The starting design was a nanobody set against aspartate kinase from Actinomycetaceae, possibly a single domain of the enzyme. It lay across a target helix and the loop that follows it. All structures and binding effects described here were computed, and none was measured.

Target sequence: MSSYSDFDLALSKLHPHMYGKYVFLSERDGLPAGLEPFAQIREEEGLTSIVPLEQAKAAGLAAGKRIYRRITLDCDVSLEETGLTFTVASQLASQSIPCNVLSGLHHDHLMVPAARAQEAISLLEQLSQQAKGWLQY

Starting nanobody: QLQLVESGGGLVQPGGSLRLSCEASGFIFSLIDSYWYRQAPGKQRELVAFISSDGTTFYADSVKGRFTISRDNAKNTVYLQMNSLRPEDTAIYYCVTLEEGEIEVQGYWGKGTPVTVSS

Folding the sequences together gives this model.
Amino acid sequence: MSSYSDFDLALSKLHPHMYGKYVFLSERDGLPAGLEPFAQIREEEGLTSIVPLEQAKAAGLAAGKRIYRRITLDCDVSLEETGLTFTVASQLASQSIPCNVLSGLHHDHLMVPAARAQEAISLLEQLSQQAKGWLQY
Amino acid sequence: QLQLVESGGGLVQPGGSLRLSCEASGFIFSLIDSYWYRQAPGKQRELVAFISSDGTTFYADSVKGRFTISRDNAKNTVYLQMNSLRPEDTAIYYCVTLEEGEIEVQGYWGKGTPVTVSS
């Protein structure tokens, strides 16, 4: 974030969008063929893959998995931005909502428990509205 | 109270056919997704076929073209028609359903029905 007003402007334009349901999978030898993950992280324990819930069901990998929903922030932010991701994550943390942030080249994506997803998006919309009020000063 | 009961297994010669049935009770059948898994001695369980509540199907590559999964909502039953059976199809076949809970996906398993393919 290059300035405080740039930060408030970005926050005022979060435009959070809720998408479908996902599960996290951990596979030592990689994701089975035919699955199209949203994201993957290679860890020493194996390959972590975030896959759409329906794909995991069809592949027989969904039993016992916790269900998350993806909230994507439509604002396009630099990977070197320093305040927006923290503010978003802090707002959700204030209500004890787990938030797994995945920062892509163009957008931040939040994986939140599906049961808390509507609450999460409402909090982000409120945060965005508060930022709009700040800009009018 | 929630129960899956498999039937239809047995001994069959290579090239033969069997039809497995899985009767589900205690579920809202029109809302569940159903799976057939199998486990051969000394091997891990593997997915064989899947049918969603809306009828979408998936098959493992090893059985594609030979096995057909179907459902009959009036009978709360899922079927696996197994044609052109091979010795490598020998396994215990399990009926499985998944229920999407609020927090996690819950799996329900039947006791299994054994299938033996040998001459």

Residues are numbered sequentially along each chain, without an antibody scheme. In the binder's CDR1, Asp33 formed a salt bridge with target Lys57, while Tyr35 rested against that lysine and hydrogen-bonded to its backbone. Framework Tyr37 bonded to the backbone of target Gly60, and Phe50 in CDR2 lay against target Ala58. In CDR3, Glu100 paired with target Lys21 and Lys57, while Ile103 and Val105 made backbone hydrogen bonds along the target loop from Gly64 to Ile67. Each nanobody mutant was made from and compared with the best design so far, called the parent sequence.

The first mutant, Phe50Glu in CDR2, left predicted affinity about the same and was not kept. Glutamate lost the ring's contact with target Ala58, and the hydrogen bond to the backbone of target Lys57 passed from binder Tyr35 to Tyr37. The phenylalanine therefore seemed dispensable in this background.

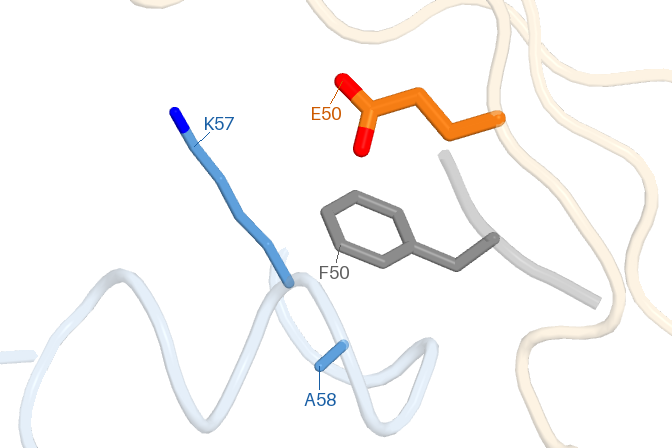
Phe50Glu near target Lys57 and Ala58, with the old side chain gray, the new one orange and target residues blue. The close-ups each come from a single predicted structure, whose polar contacts are dashed; a bond that most other predictions lack is treated as absent in the text.

Phe58Leu in CDR2 and Glu104Gln in CDR3 were together predicted to improve binding, and this mutant became the parent sequence. Leucine settled against target Ala58, which phenylalanine had only grazed, while glutamine lay against target Arg66 as glutamate had. A closer fit to the helix was plausible, but this comparison could not separate the edits.

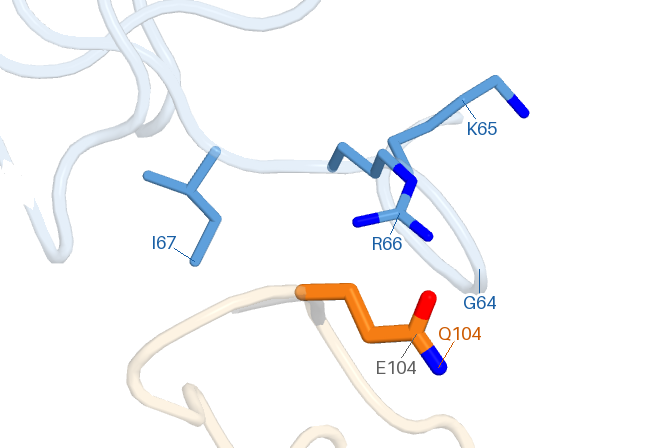
Glu104Gln beside target Gly64 to Ile67.

Asp33Arg in CDR1 was predicted to impair binding severely. Aspartate had paired with target Lys57, whereas the mutant could not be placed reliably. A long, positive side chain probably repelled or crowded that lysine, despite the nearby negative charge of target Glu54.

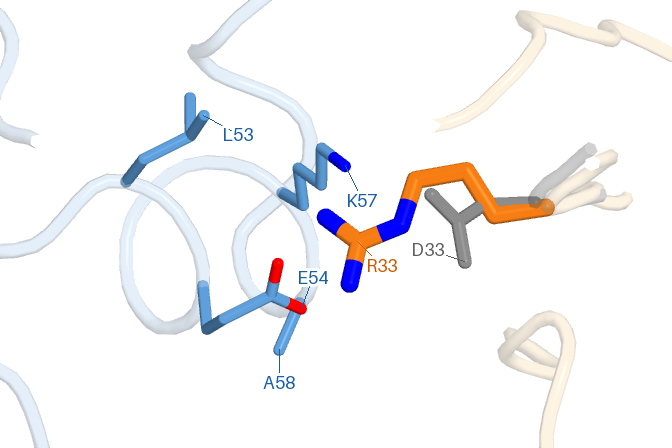
Asp33Arg overlaid on the parent pose, near target Glu54 and Lys57.

With Glu99Asp in CDR3, predicted affinity was lower. Neither the longer nor the shorter acid touched the target consistently, so the contacts did not explain the loss.

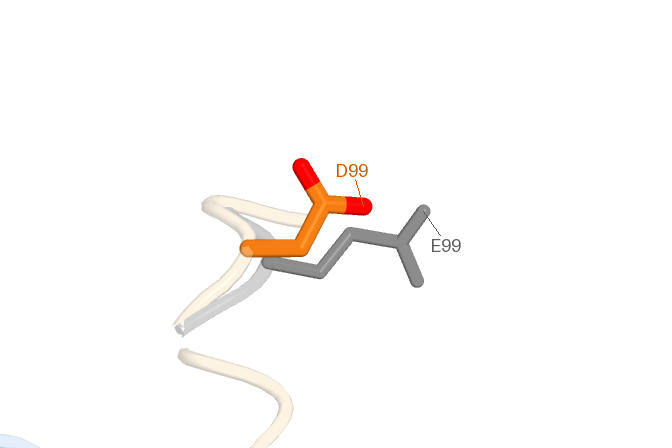
Glu99Asp, with no target residue close enough to draw.

The Leu58Asn mutant was predicted to bind more tightly and became the parent sequence. Leucine's nonpolar contact with target Ala58 gave way to a hydrogen bond with that residue's backbone. Even an alanine offers polar main-chain atoms, and reaching them with an amide probably accounted for the gain.

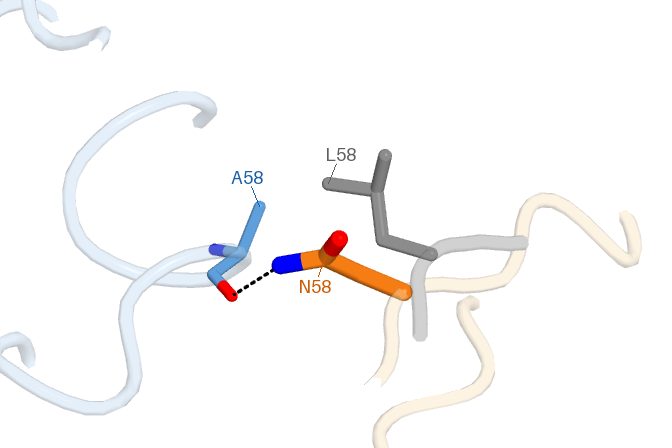
Leu58Asn beside target Ala58.

Glu100Met in CDR3 made little difference to predicted binding and was not retained. Methionine gave up the salt bridges to target Lys21 and Lys57 but still lay against target Leu53, Lys57 and Ile67, and binder Tyr35 gained contact with target Gly60. Removing a negative charge near target Glu54 may have helped offset the lost ion pairs.

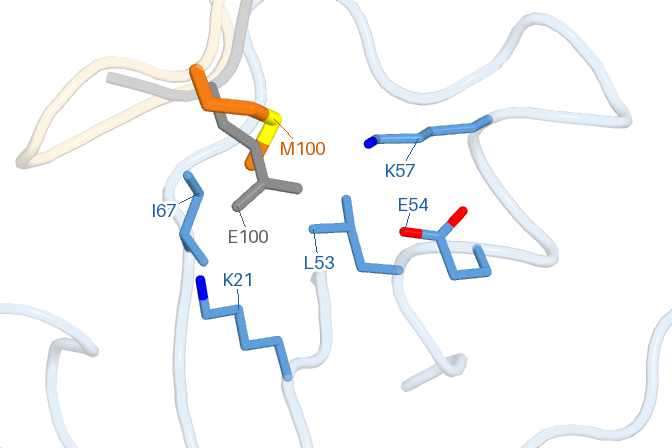
Glu100Met among target Lys21, Leu53, Glu54, Lys57 and Ile67.

Combining Tyr35His in CDR1 with Val105Ala in CDR3 was predicted to destabilize the complex greatly. No dependable binding arrangement emerged. Tyrosine had held target Lys57, and valine had nestled against target Ala62, Ala63 and Ile67. Smaller side chains could have loosened either patch, so neither edit could be blamed alone.

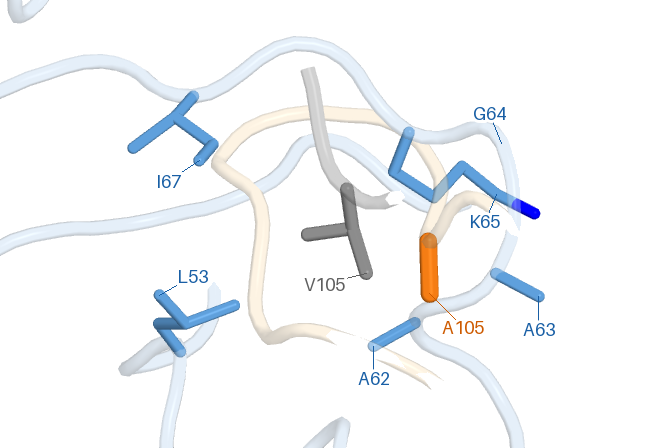
Val105Ala overlaid on the parent pose, near target Ala62, Ala63 and Ile67.

The mutant carrying Gly101Ile and Gln104Asp, both in CDR3, was predicted to bind more weakly. Isoleucine only brushed target Ile67, as glycine had. Glutamine had rested on target Arg66, but aspartate merely skimmed it and its neighbors, although binder Ile103 picked up contact with the arginine. Either the shorter reach of aspartate or the loss of glycine's backbone freedom could have been responsible.

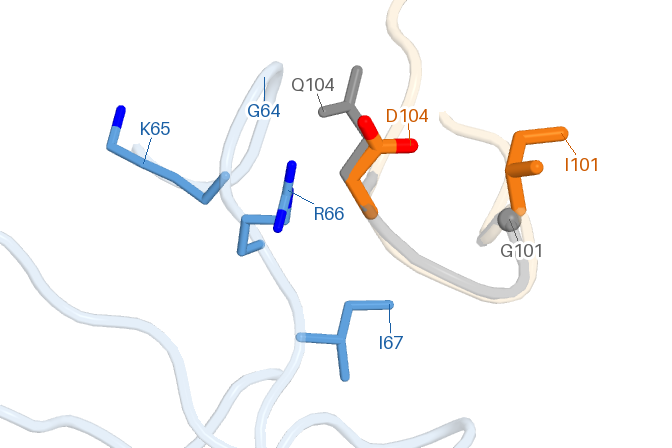
Gln104Asp and Gly101Ile near target Gly64 to Ile67.

Predicted affinity was essentially unchanged by Asp33Glu, and the parent sequence stayed. The longer acid preserved the salt bridge and added packing against target Lys57, but it also approached the like charge of target Glu54. These effects may have cancelled.

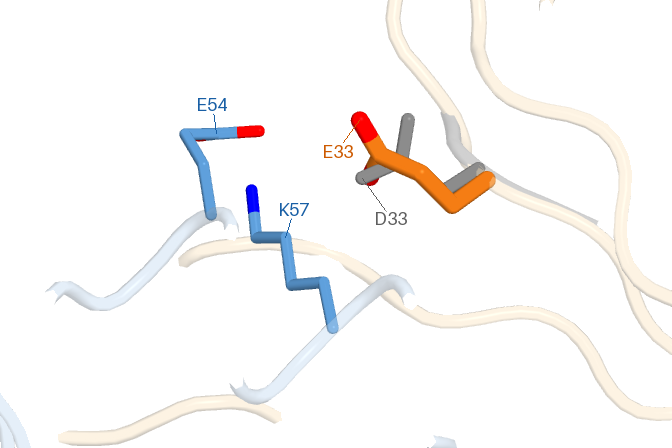
Asp33Glu beside target Glu54 and Lys57.

Glu100Ala together with Val105Phe gave a far lower predicted affinity, and the mutant's position on the target was uncertain. Alanine could supply neither glutamate's ion pairs nor the long side chain that methionine had preserved. Phenylalanine may have been too bulky for valine's place beside target Ala62, Ala63 and Ile67. Each edit's share of the loss remained unknown.

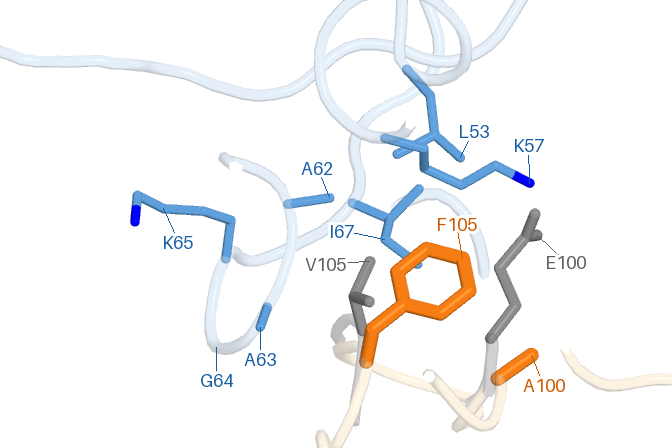
Val105Phe and Glu100Ala overlaid on the parent pose, near target Leu53, Lys57, Ala62 and Ile67.

Pairing Asp33Glu with Glu102Asp in CDR3 had no clear effect on predicted binding, and neither edit was kept. Binder Glu33 again added packing on target Lys57 while nearing target Glu54, and binder Tyr35 gained contact with target Gly60. Both acids at position 102 only grazed the target around Ala115, suggesting that little depended on that contact.

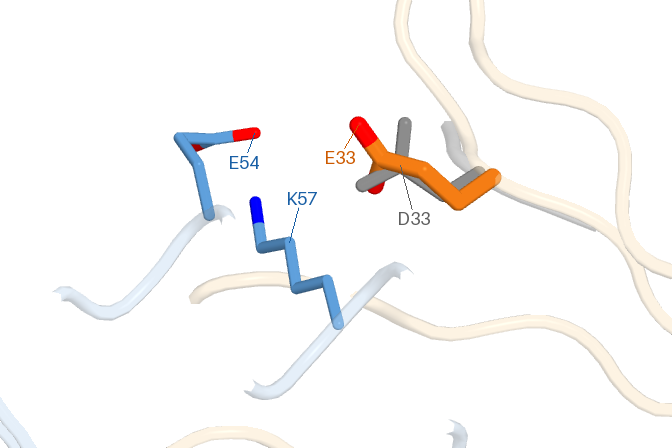
Asp33Glu in the double mutant, near target Glu54 and Lys57.

Phe50Tyr was predicted to stabilize the complex and was carried into the parent sequence. Both rings lay against target Lys57 and Ala58. The added hydroxyl might have suited the polar surroundings, but no new hydrogen bond to the target appeared, so the contacts left the gain unexplained.

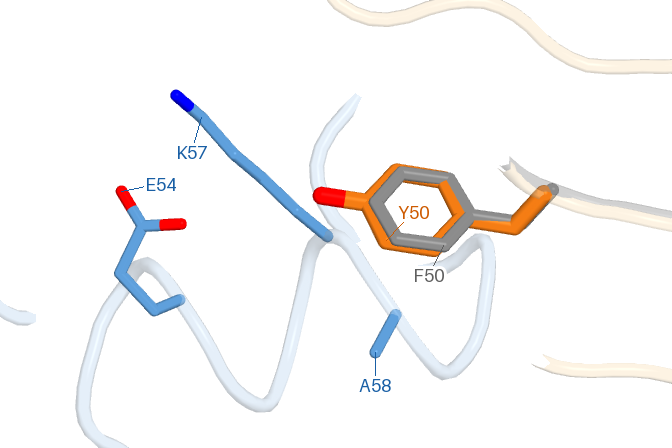
Phe50Tyr near target Glu54, Lys57 and Ala58.

The reversion Gln104Glu left predicted affinity level, so glutamine stayed. Either side chain rested on target Arg66, suggesting that length mattered more than charge here. It also hinted that the earlier gain from Phe58Leu with Glu104Gln had come mainly from binder position 58, though the background had since changed.

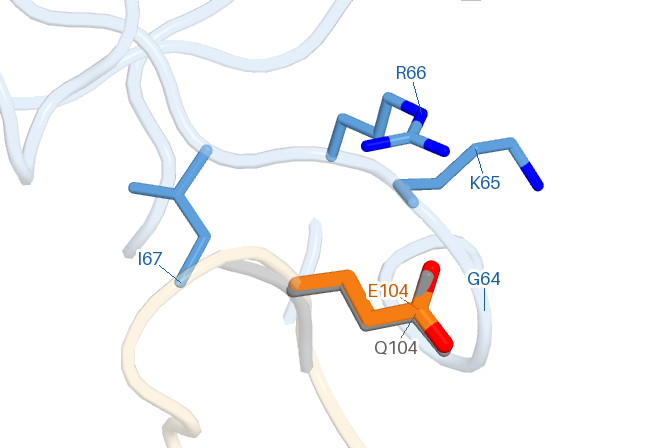
Gln104Glu beside target Arg66 and its loop neighbors.

The Tyr50Leu mutant was predicted to bind much more weakly. Leucine kept contact with target Ala58 but no longer reached target Lys57. Binder Asp33 also lost its salt bridge to that lysine, and binder Val105 lost contact with target Ala63. The branched side chain may have unsettled the wider interface. A strict need for a ring did not follow, since glutamate had been tolerated in the starting design.

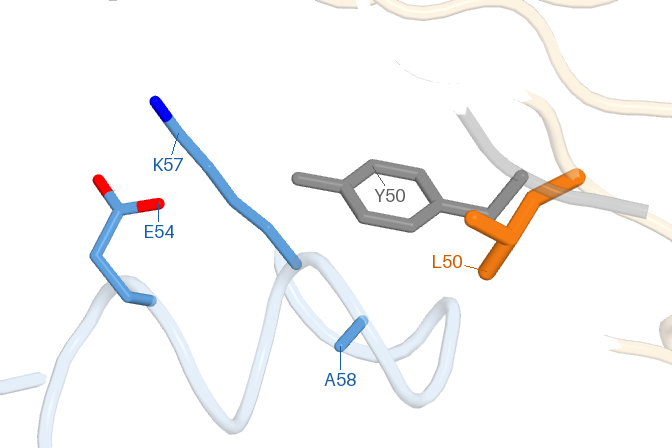
Tyr50Leu near target Glu54, Lys57 and Ala58.

Glu102Tyr was predicted to bind about as well as the parent sequence and was set aside. The ring settled on target Ala115, which glutamate had hardly reached, and binder Ile103 gained contact with target Arg66. Binder Asp33, however, came near the like charge of target Glu54, possibly offsetting the extra packing.

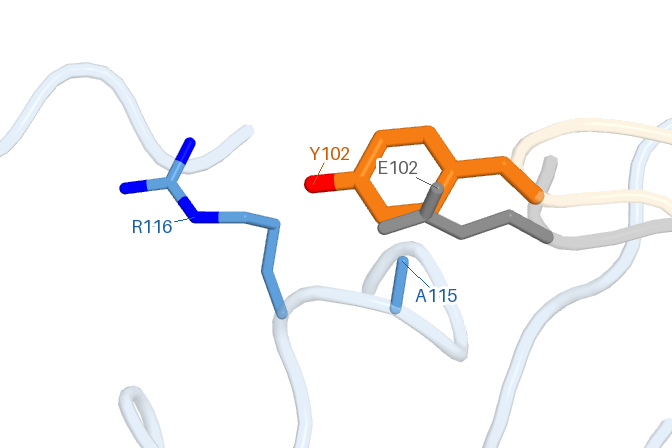
Glu102Tyr beside target Ala115 and Arg116.

Tyr35Arg was predicted to impair binding sharply, and no trustworthy model of the complex resulted. Tyrosine had both leaned on target Lys57 and bonded to its backbone. Replacing that ring with a flexible, positive side chain beside a lysine probably cost packing and added repulsion.

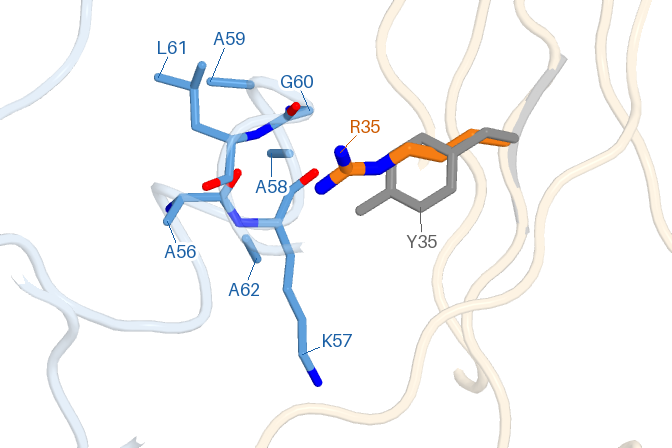
Tyr35Arg overlaid on the parent pose, near target Ala56 to Ala62.

With Asp33Ser and Val105Asn, predicted affinity was lower. Serine lost the salt bridge and scarcely met target Lys57. Asparagine kept the backbone hydrogen bond to target Gly64 but lost the one to target Lys65, along with valine's nonpolar contacts. Binder Leu98 gained contact with target Lys57 and Ala62, while binder Glu100 drew away from target Leu53 and Glu54. The missing charge, the polar group on a nonpolar patch, or both could have caused the loss.

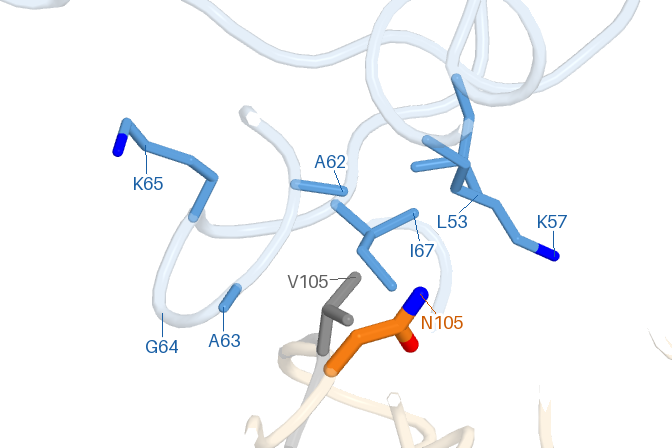
Val105Asn near target Ala62 to Lys65 and Ile67.

The best design overall was the Phe50Tyr mutant, which differed from the start by Phe50Tyr, Phe58Asn and Glu104Gln. It was predicted to bind far more tightly than the starting design, and its interface was modelled with confidence.

Final nanobody: QLQLVESGGGLVQPGGSLRLSCEASGFIFSLIDSYWYRQAPGKQRELVAYISSDGTTNYADSVKGRFTISRDNAKNTVYLQMNSLRPEDTAIYYCVTLEEGEIQVQGYWGKGTPVTVSS

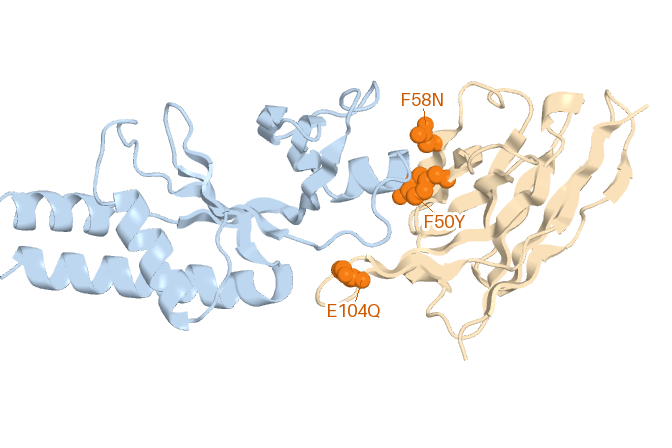
The final complex, with the target pale blue, the binder pale orange and the side chains changed by Phe50Tyr, Phe58Asn and Glu104Gln as orange spheres.

Taken together, the predictions favored a binder that surrounded target Lys57 and bonded to the exposed backbone nearby. On the binder, that meant an acid of either length at 33, tyrosine at 35 and 50, and asparagine at 58 to reach the backbone of target Ala58. Binder Tyr37 also supplied a backbone bond but was never varied. In CDR3, the predictions favored a long side chain at 100, either glutamate or methionine, and glutamine or glutamate at 104 against target Arg66. They also favored keeping Glu99, for unclear reasons, and the backbone pairing of Ile103 and Val105 with the target loop, whereas position 102 tolerated change.

The clearest things to avoid were arginine at binder position 33 or 35 and leucine at 50. Smaller, bulkier and polar replacements for binder Val105 all accompanied lower predicted affinity, though always alongside another edit, so a compact, branched nonpolar side chain remained the best-supported choice there.